Scientist: How does a nanobody grip a helical surface where greasy side chains lie among charged ones? The target is phage tail assembly chaperone G from Planococcus, or possibly one domain of it.

Target: MRKLVIRIYTEGKIKKFTAPRFVSWDTFNKTMVMQKEFDSDAPNEVVLPKCYPLVCSIFGHQFTVEQLEQGYDIKEILIKTSEALNYVISTADLSNRGEVVPFEGRRKRSSKTYINRG

Starting nanobody: QVQLVESGGGLVQAGGSLRLSCAASRRSLRPIAKAWFRQAPGKEREFVAKILWNFGLATYGDSVKGRFTISRDKGKNTVYLQMDSLKPEDTAVYYCAAGRSYDDLDDPDGADYWGQGTQVTVSS

A model of the two together, with the target as the first chain:
């Protein structure tokens, strides 16, 4: 799986950030909520403001929403959000197959669920 | 299994218009972007247009910019290509493609899935 990276102009230079391989339950849940809005054909005006907090969350809060709003090209945020959604969804699919469960926002299932055996 | 199916091809006179459609059989793969390519006889497959699925951001090849419009209907899981001011050099088999990288989808190697193609013939 490709790494997810972002380059943001902040503190007078371009800084590179890499998304963590670990996806918290909270981040996964927010991702699925946004994907459902896209699937229901929600207007861009409704979903665009939500891109910034979501991208920050997917990148593990290594930068703030304000830093992203000020240091990242507006046209590129659409592409990056789409990449980030796919990254999270693809990671969860691998977790289901590899018996690794995202920890944050823990969901406990009685059977045939992810098991975190660390 | 994902299957992309193009439709709307045919014969049209120069200056005319056609609208191509491409429907996908499954949403479970969730490609980031979809694109149109074309292949004229004796030529390499050429990028025509791509669209970022969730937002509708579009990019066009230089030879079609201003004449063709890519669009999509997320509810129908369908991408369209509106072709206006058609020229004989637009004659080709048009292919629908889908991929997981918007930036790479203007290269045939960046596509994960392909349709079978639909013929467009523009007569002078």
């Amino acid at each position: 799986m490709r790494k997810l990276v972002i380059r943001i102009y902040t503190e007078g230079k371009i800084k590179k950030f890499t998304a963590p391989r670990f996806v918290s339950w909270d981040t996964f849940n927010k991702t699925m909520v946004m994907q459902k809005e896209f699937d229901s054909d929600a207007p861009n005006e409704v979903v665009l403001p939500k891109c910034y907090p979501l991208v920050c969350s997917i990148f593990g809060h290594q930068f703030t929403v304000e830093q992203l709003e000020q240091g990242y090209d507006i046209k590129e945020i659409l592409i990056k959000t789409s990449e980030a959604l796919n990254y999270v969804i693809s990671t969860a699919d691998l977790s289901n197959r590899g018996e690794v469960v995202p920890f944050e926002g823990r969901r406990k299932r009685s059977s045939k669920t992810y098991i975190n055996r660390g | 299994q994902v299957q992309l199916v193009e439709s709307g091809g045919g014969l049209v006179q120069a200056g005319g218009s056609l609208r191509l459609s491409c429907a996908a059989s499954r949403r479970s793969l969730r490609p980031i972007a979809k694109a149109w390519f074309r292949q004229a006889p004796g030529k390499e497959r050429e990028f025509v247009a791509k669209i970022l699925w969730n937002f509708g951001l579009a990019t066009y090849g230089d030879s079609v910019k201003g004449r063709f419009t890519i669009s999509r209907d997320k509810g129908k899981n369908t991408v369209y290509l509106q072709m206006d001011s058609l020229k004989p050099e637009d004659t080709a088999v048009y292919y629908c493609a889908a991929g997981r990288s918007y930036d790479d989808l203007d290269d045939p190697d960046g596509a994960d899935y392909w349709g079978q193609g639909t013929q467009v013939t523009v007569s002078s």

Colleague: Structures and outcomes here are all computed, not measured. Numbering runs sequentially along each chain, without an antibody scheme. Each variant modifies the incumbent, the best binder so far, and is compared with it.

Scientist: In the binder's CDR2, F55 nestles against target F38, C51, L78 and T81, with a backbone hydrogen bond to N44. L57 meets target K75 and I79. Explain what F55A with L57I does to predicted binding.

Colleague: It impairs it severely, leaving no reliable pose. Losing the ring probably empties a hydrophobic pocket, though L57I may contribute.

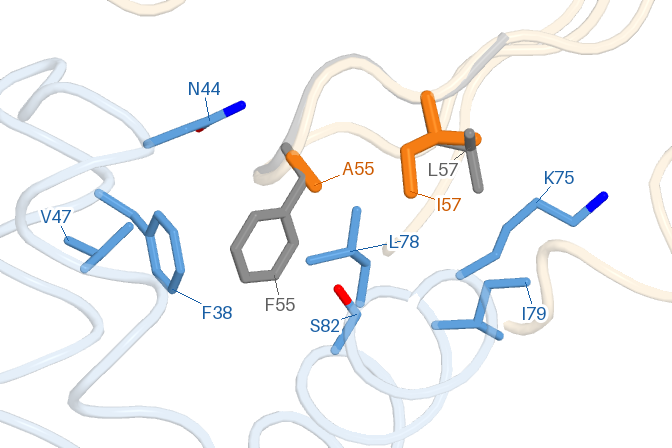
F55A and L57I overlaid on the incumbent's pose near target F38, L78 and I79, with old side chains gray, new ones orange and target residues blue. In every panel, a dashed line is a polar contact in that particular model; the text counts only contacts that most of the models share.

Scientist: CDR2's L52 rests on target L78, I79 and S82, while CDR3's R100 grazes target N86. Do L52I, L57G and R100F together make a weaker predicted binder?

Colleague: Yes, far weaker, with no dependable placement. Glycine removes a hydrophobic side chain, but the blame can't be divided.

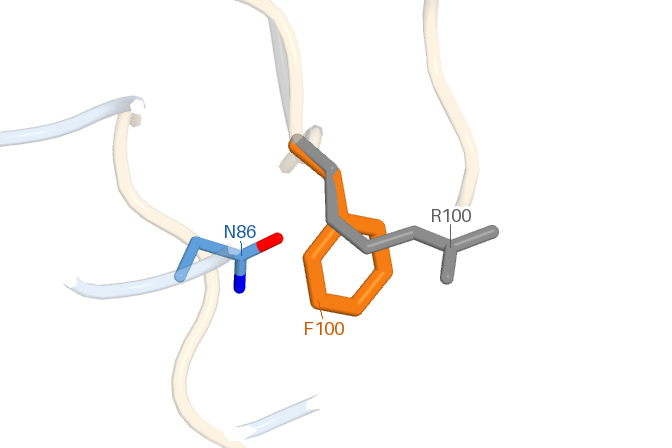
R100F overlaid on the incumbent's pose near target N86.

Scientist: Those CDR2 residues all border target L78 or I79. Can a variant with L52F, F55Y and L57I out-bind the incumbent in the model?

Colleague: No, it falls far short and finds no convincing pose. These are similar side chains, so chemical resemblance seems insufficient here.

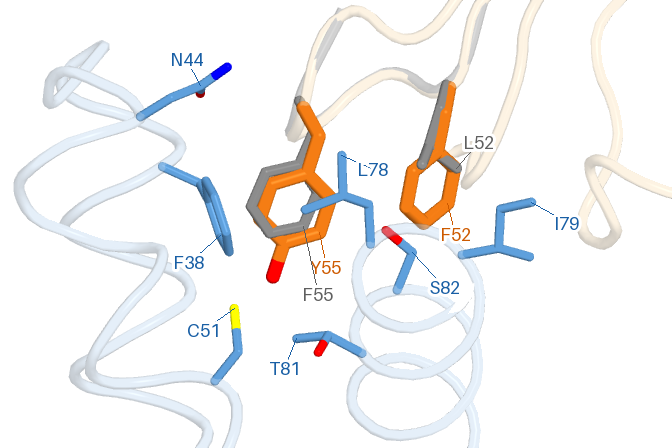
F55Y and L52F overlaid on the incumbent's pose near target F38, L78 and S82.

Scientist: Tell me if L52V alone, against target L78, I79 and S82, compromises predicted binding.

Colleague: Yes, badly, and the pose becomes uncertain. Valine is shorter and branches nearer the backbone, so it probably can't fill leucine's space.

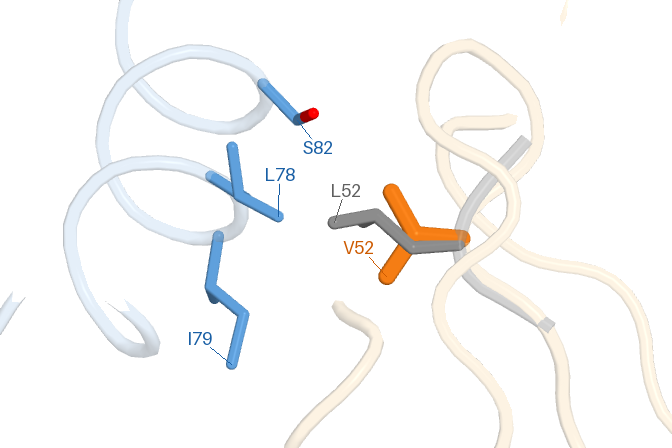
L52V overlaid on the incumbent's pose near target L78, I79 and S82.

Scientist: CDR1's R27 has no steady partner, F55 lies by target F38, and CDR3's Y102 leans on target I79. Is predicted binding enhanced by R27T, F55I and Y102S?

Colleague: No, greatly diminished, with no credible pose. Removing both aromatic rings plausibly costs hydrophobic contact, though neither is isolated.

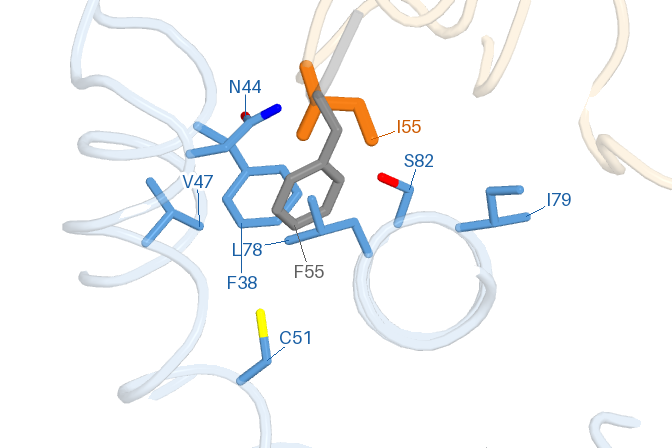
F55I near target F38, V47 and L78.

Scientist: CDR3's D103 sits near target E83, a like charge. Would the D103S variant be expected to bind less well?

Colleague: No, about as well, so the incumbent stays. The pose shifts and serine finds no lasting partner. Removing that repulsion apparently isn't enough.

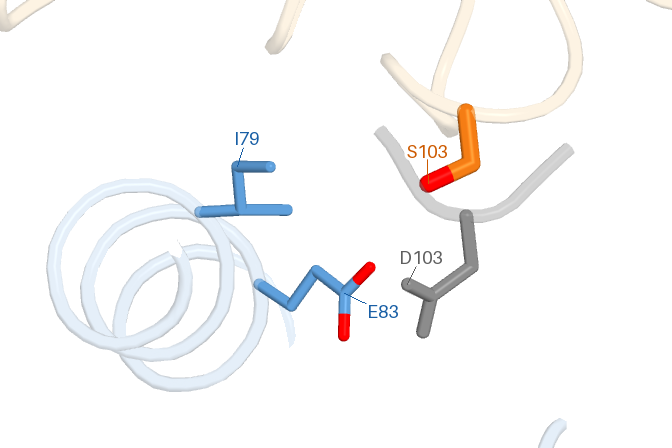
D103S near target I79 and E83.

Scientist: Explain what L57E, beside target K75 and I79, does to modelled binding.

Colleague: It impairs it greatly, and no pose is trustworthy. Glutamate could in principle pair with the lysine, but covering I79 with something nonpolar probably matters more.

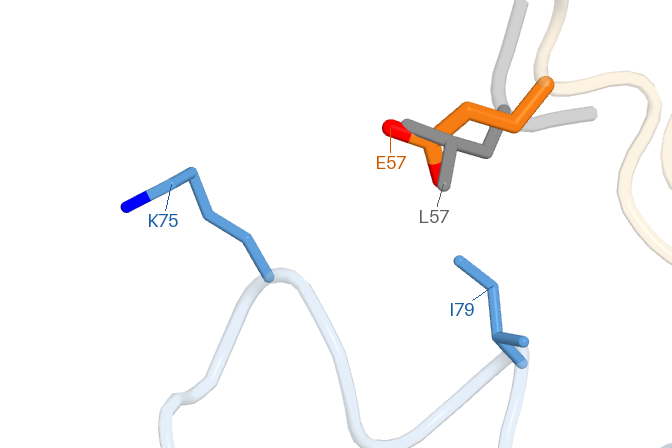
L57E near target K75 and I79.

Scientist: L52 contacts target L78, I79 and S82, and CDR3's S101 brushes target R2. Does L52A with S101I weaken predicted binding?

Colleague: Yes, drastically, without a settled pose. A cavity left by alanine would fit the valine result, although S101I confounds it.

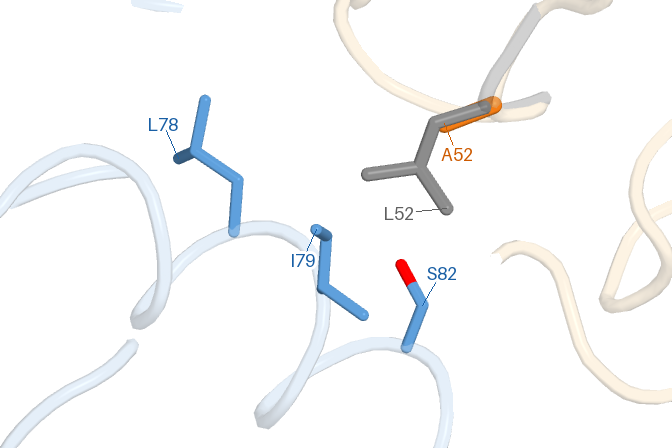
L52A overlaid on the incumbent's pose near target L78, I79 and S82.

Scientist: CDR1's R30 forms a salt bridge with target D39, and D103 still faces target E83. Can R30T with D103Y out-bind the incumbent in the model?

Colleague: Yes, it can, and it becomes the incumbent. In a shifted pose, T30 makes a backbone hydrogen bond to target N86, Y103 hydrogen-bonds to target E76 and covers I79, and binder L29 reaches target I89. Tyrosine may supply contacts that serine couldn't, but the credit belongs to the pair.

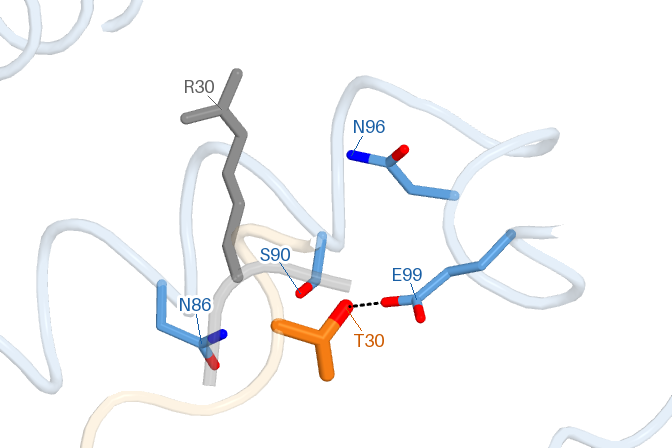
R30T near target N86 and S90, with the old binder laid onto the new pose.

Scientist: CDR2's N54 lies against target F38. Tell me if N54L compromises predicted binding.

Colleague: It doesn't; it strengthens it and is carried forward. Leucine lightly touches target F38, D39, S82 and L85, perhaps suiting that partly greasy spot better than an amide. As the pose shifts, framework K74 gains contact with target D39 and a hydrogen bond to the backbone of S40. Salt bridges from binder K74 to target D41 and binder R27 to target D39 are lost.

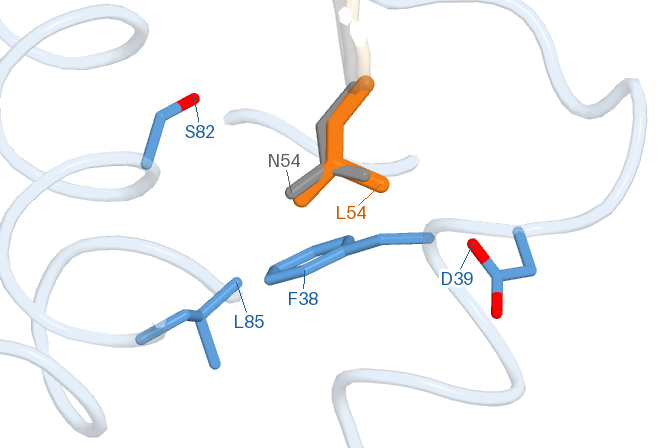
N54L near target F38, D39, S82 and L85, with the old binder laid onto the new pose.

Scientist: CDR1's I32 sits against target S82, E83 and N86. Is predicted binding enhanced by I32L?

Colleague: No, sharply diminished. Leucine only skims N86, and the pose moves. Binder L54 gains target S82, but F55 loses its hydrogen bond to target N44. Isoleucine's branching probably seats the binder better on this helix.

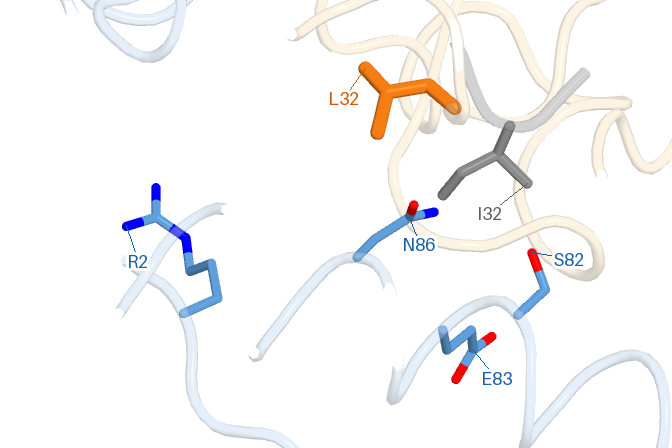
I32L near target S82, E83 and N86.

Scientist: T30 has that backbone hydrogen bond to target N86. Would T30L be expected to bind less well?

Colleague: No, about as well, so threonine stays. The bond survives, plausibly because it doesn't need a particular side chain. The pose shifts, bringing binder R27 and L54 to target D39 and binder L29 to target Q35, without net benefit.

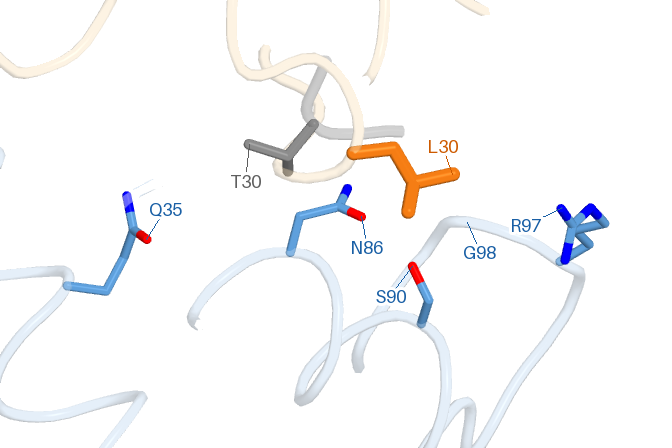
T30L near target Q35, N86 and S90.

Scientist: CDR1's S28 and CDR3's G110 lack steady target contacts, and CDR3's D112 just brushes target R106. Explain what S28D, G110A and D112S do to predicted binding.

Colleague: They enhance it, and this variant takes over. The pose shifts, but none of the new residues holds a steady contact, so their contacts don't explain the gain.

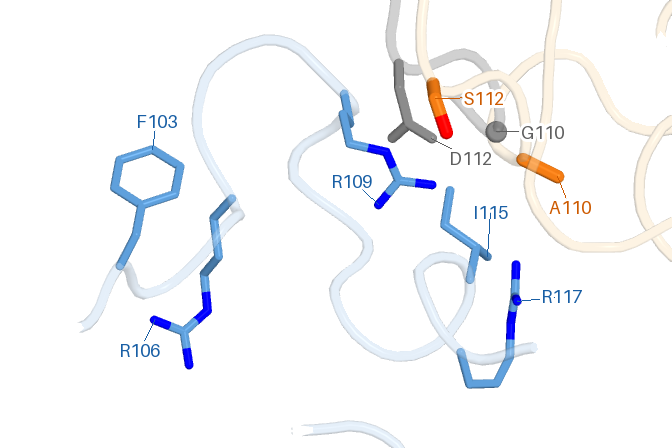
D112S and G110A with target R106, R109 and R117.

Scientist: S101 now grazes target R117, while CDR3's D109 has no regular partner. Does S101L with D109N make a weaker predicted binder?

Colleague: Yes, weaker. Leucine makes glancing contact with target R2 and E83, and N109 stays unengaged. A greasy group among charges may be unhelpful, as may losing the acid.

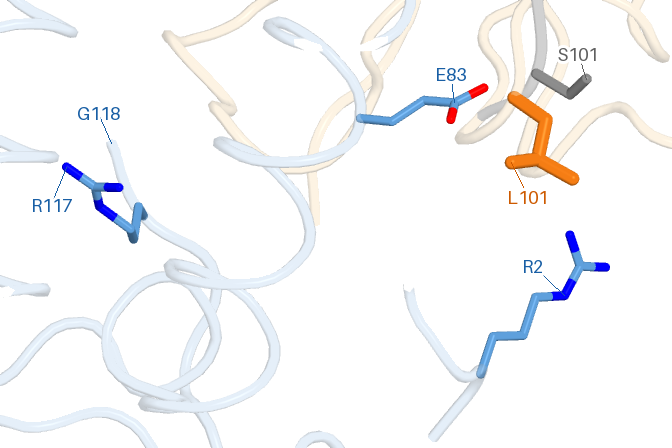
S101L near target R2, E83 and R117.

Scientist: L52 still rests on target L78, I79 and S82. Can L52F alone out-bind the incumbent in the model?

Colleague: No, it falls far short, with no reliable pose. A larger side chain fares as poorly as a smaller one, suggesting a space closely fitted to leucine.

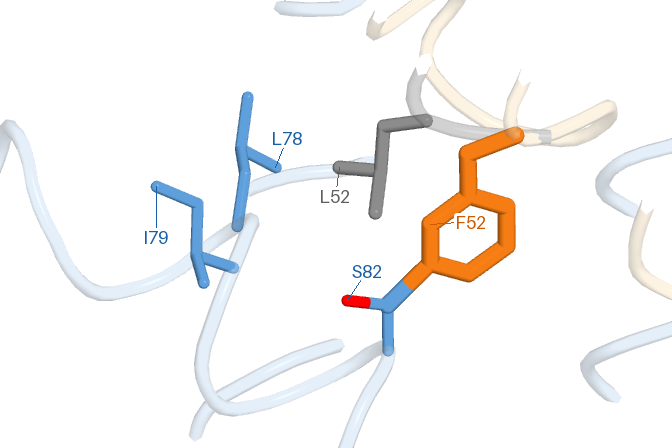
L52F near target L78, I79 and S82.

Scientist: L29 touches target I89, L52 lies by target L78, and F55 now contacts target F38, N44, V47, L78 and T81. Tell me if L29M, L52F and F55P compromise predicted binding.

Colleague: Yes, heavily, and placement is uncertain. L52F alone could account for that, so we learn little about methionine or proline.

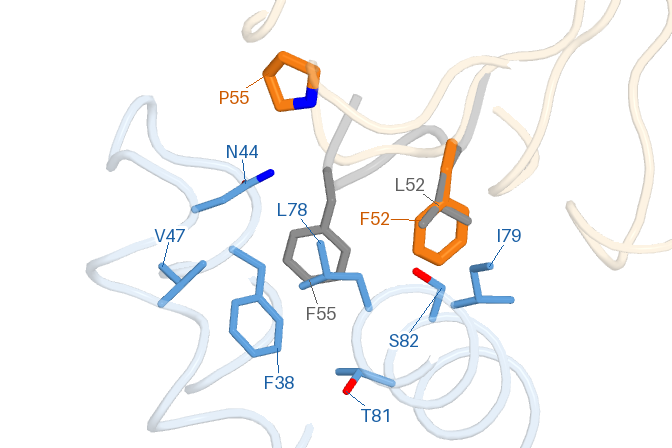
F55P and L52F overlaid on the incumbent's pose near target F38, L78 and S82.

Scientist: F55 occupies that same pocket, and S112 has no steady contact. Is predicted binding enhanced by F55L with S112L?

Colleague: No, greatly diminished, again without a dependable pose. Leucine probably can't replace the ring's broad surface, though S112L could contribute.

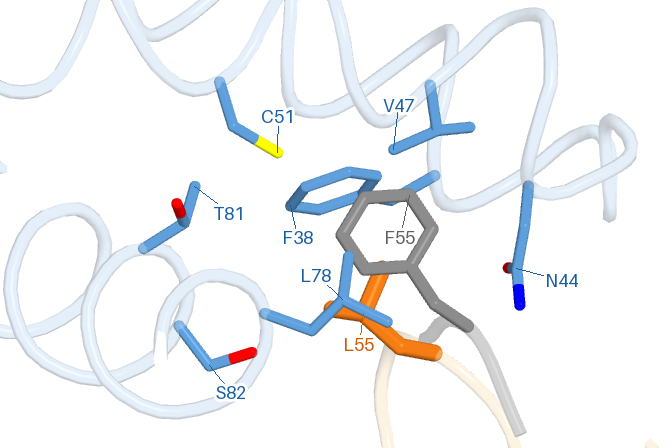
F55L near target F38, V47, L78 and T81.

Scientist: Which design comes out best overall?

Colleague: The one carrying S28D, R30T, N54L, D103Y, G110A and D112S. It is predicted to bind far better than the start, with a confidently modelled interface.

Final nanobody: QVQLVESGGGLVQAGGSLRLSCAASRRDLTPIAKAWFRQAPGKEREFVAKILWLFGLATYGDSVKGRFTISRDKGKNTVYLQMDSLKPEDTAVYYCAAGRSYYDLDDPDAASYWGQGTQVTVSS

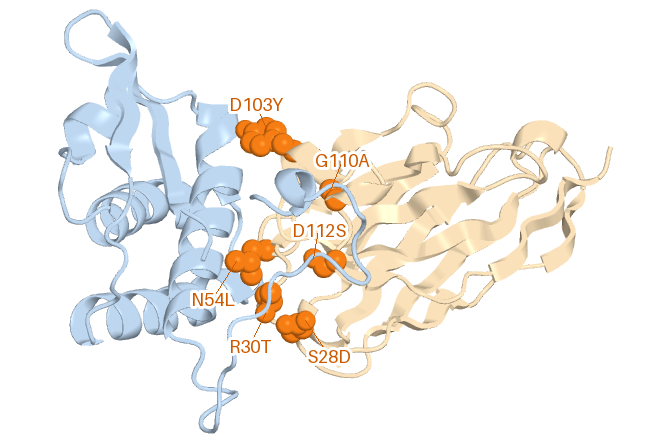
The final complex, with the target pale blue, the binder pale orange and side chains that differ from the start as orange spheres.

Scientist: So what does this target want from a binder?

Colleague: The predictions favor closely fitted hydrophobic side chains over the target's F38, L78, I79 and S82. On the binder, that means leucine at 52, isoleucine at 32, and leucine at 54 and 57. Phenylalanine at 55 looks important too, though it is never mutated alone. Y102 and Y103 add aromatic cover on target I79, with Y103 also hydrogen-bonding to target E76, while L29 covers target I89.

Around that core, position 30 accepts threonine or leucine and bonds to target N86 through the backbone. Binder R27 and D104 form salt bridges with target D39 and R117, and binder K74 hydrogen-bonds to the target's backbone at F38 and S40. The predictions argue against resizing 52, putting an acid at 57, giving up F55, or assuming that leucine and isoleucine are interchangeable.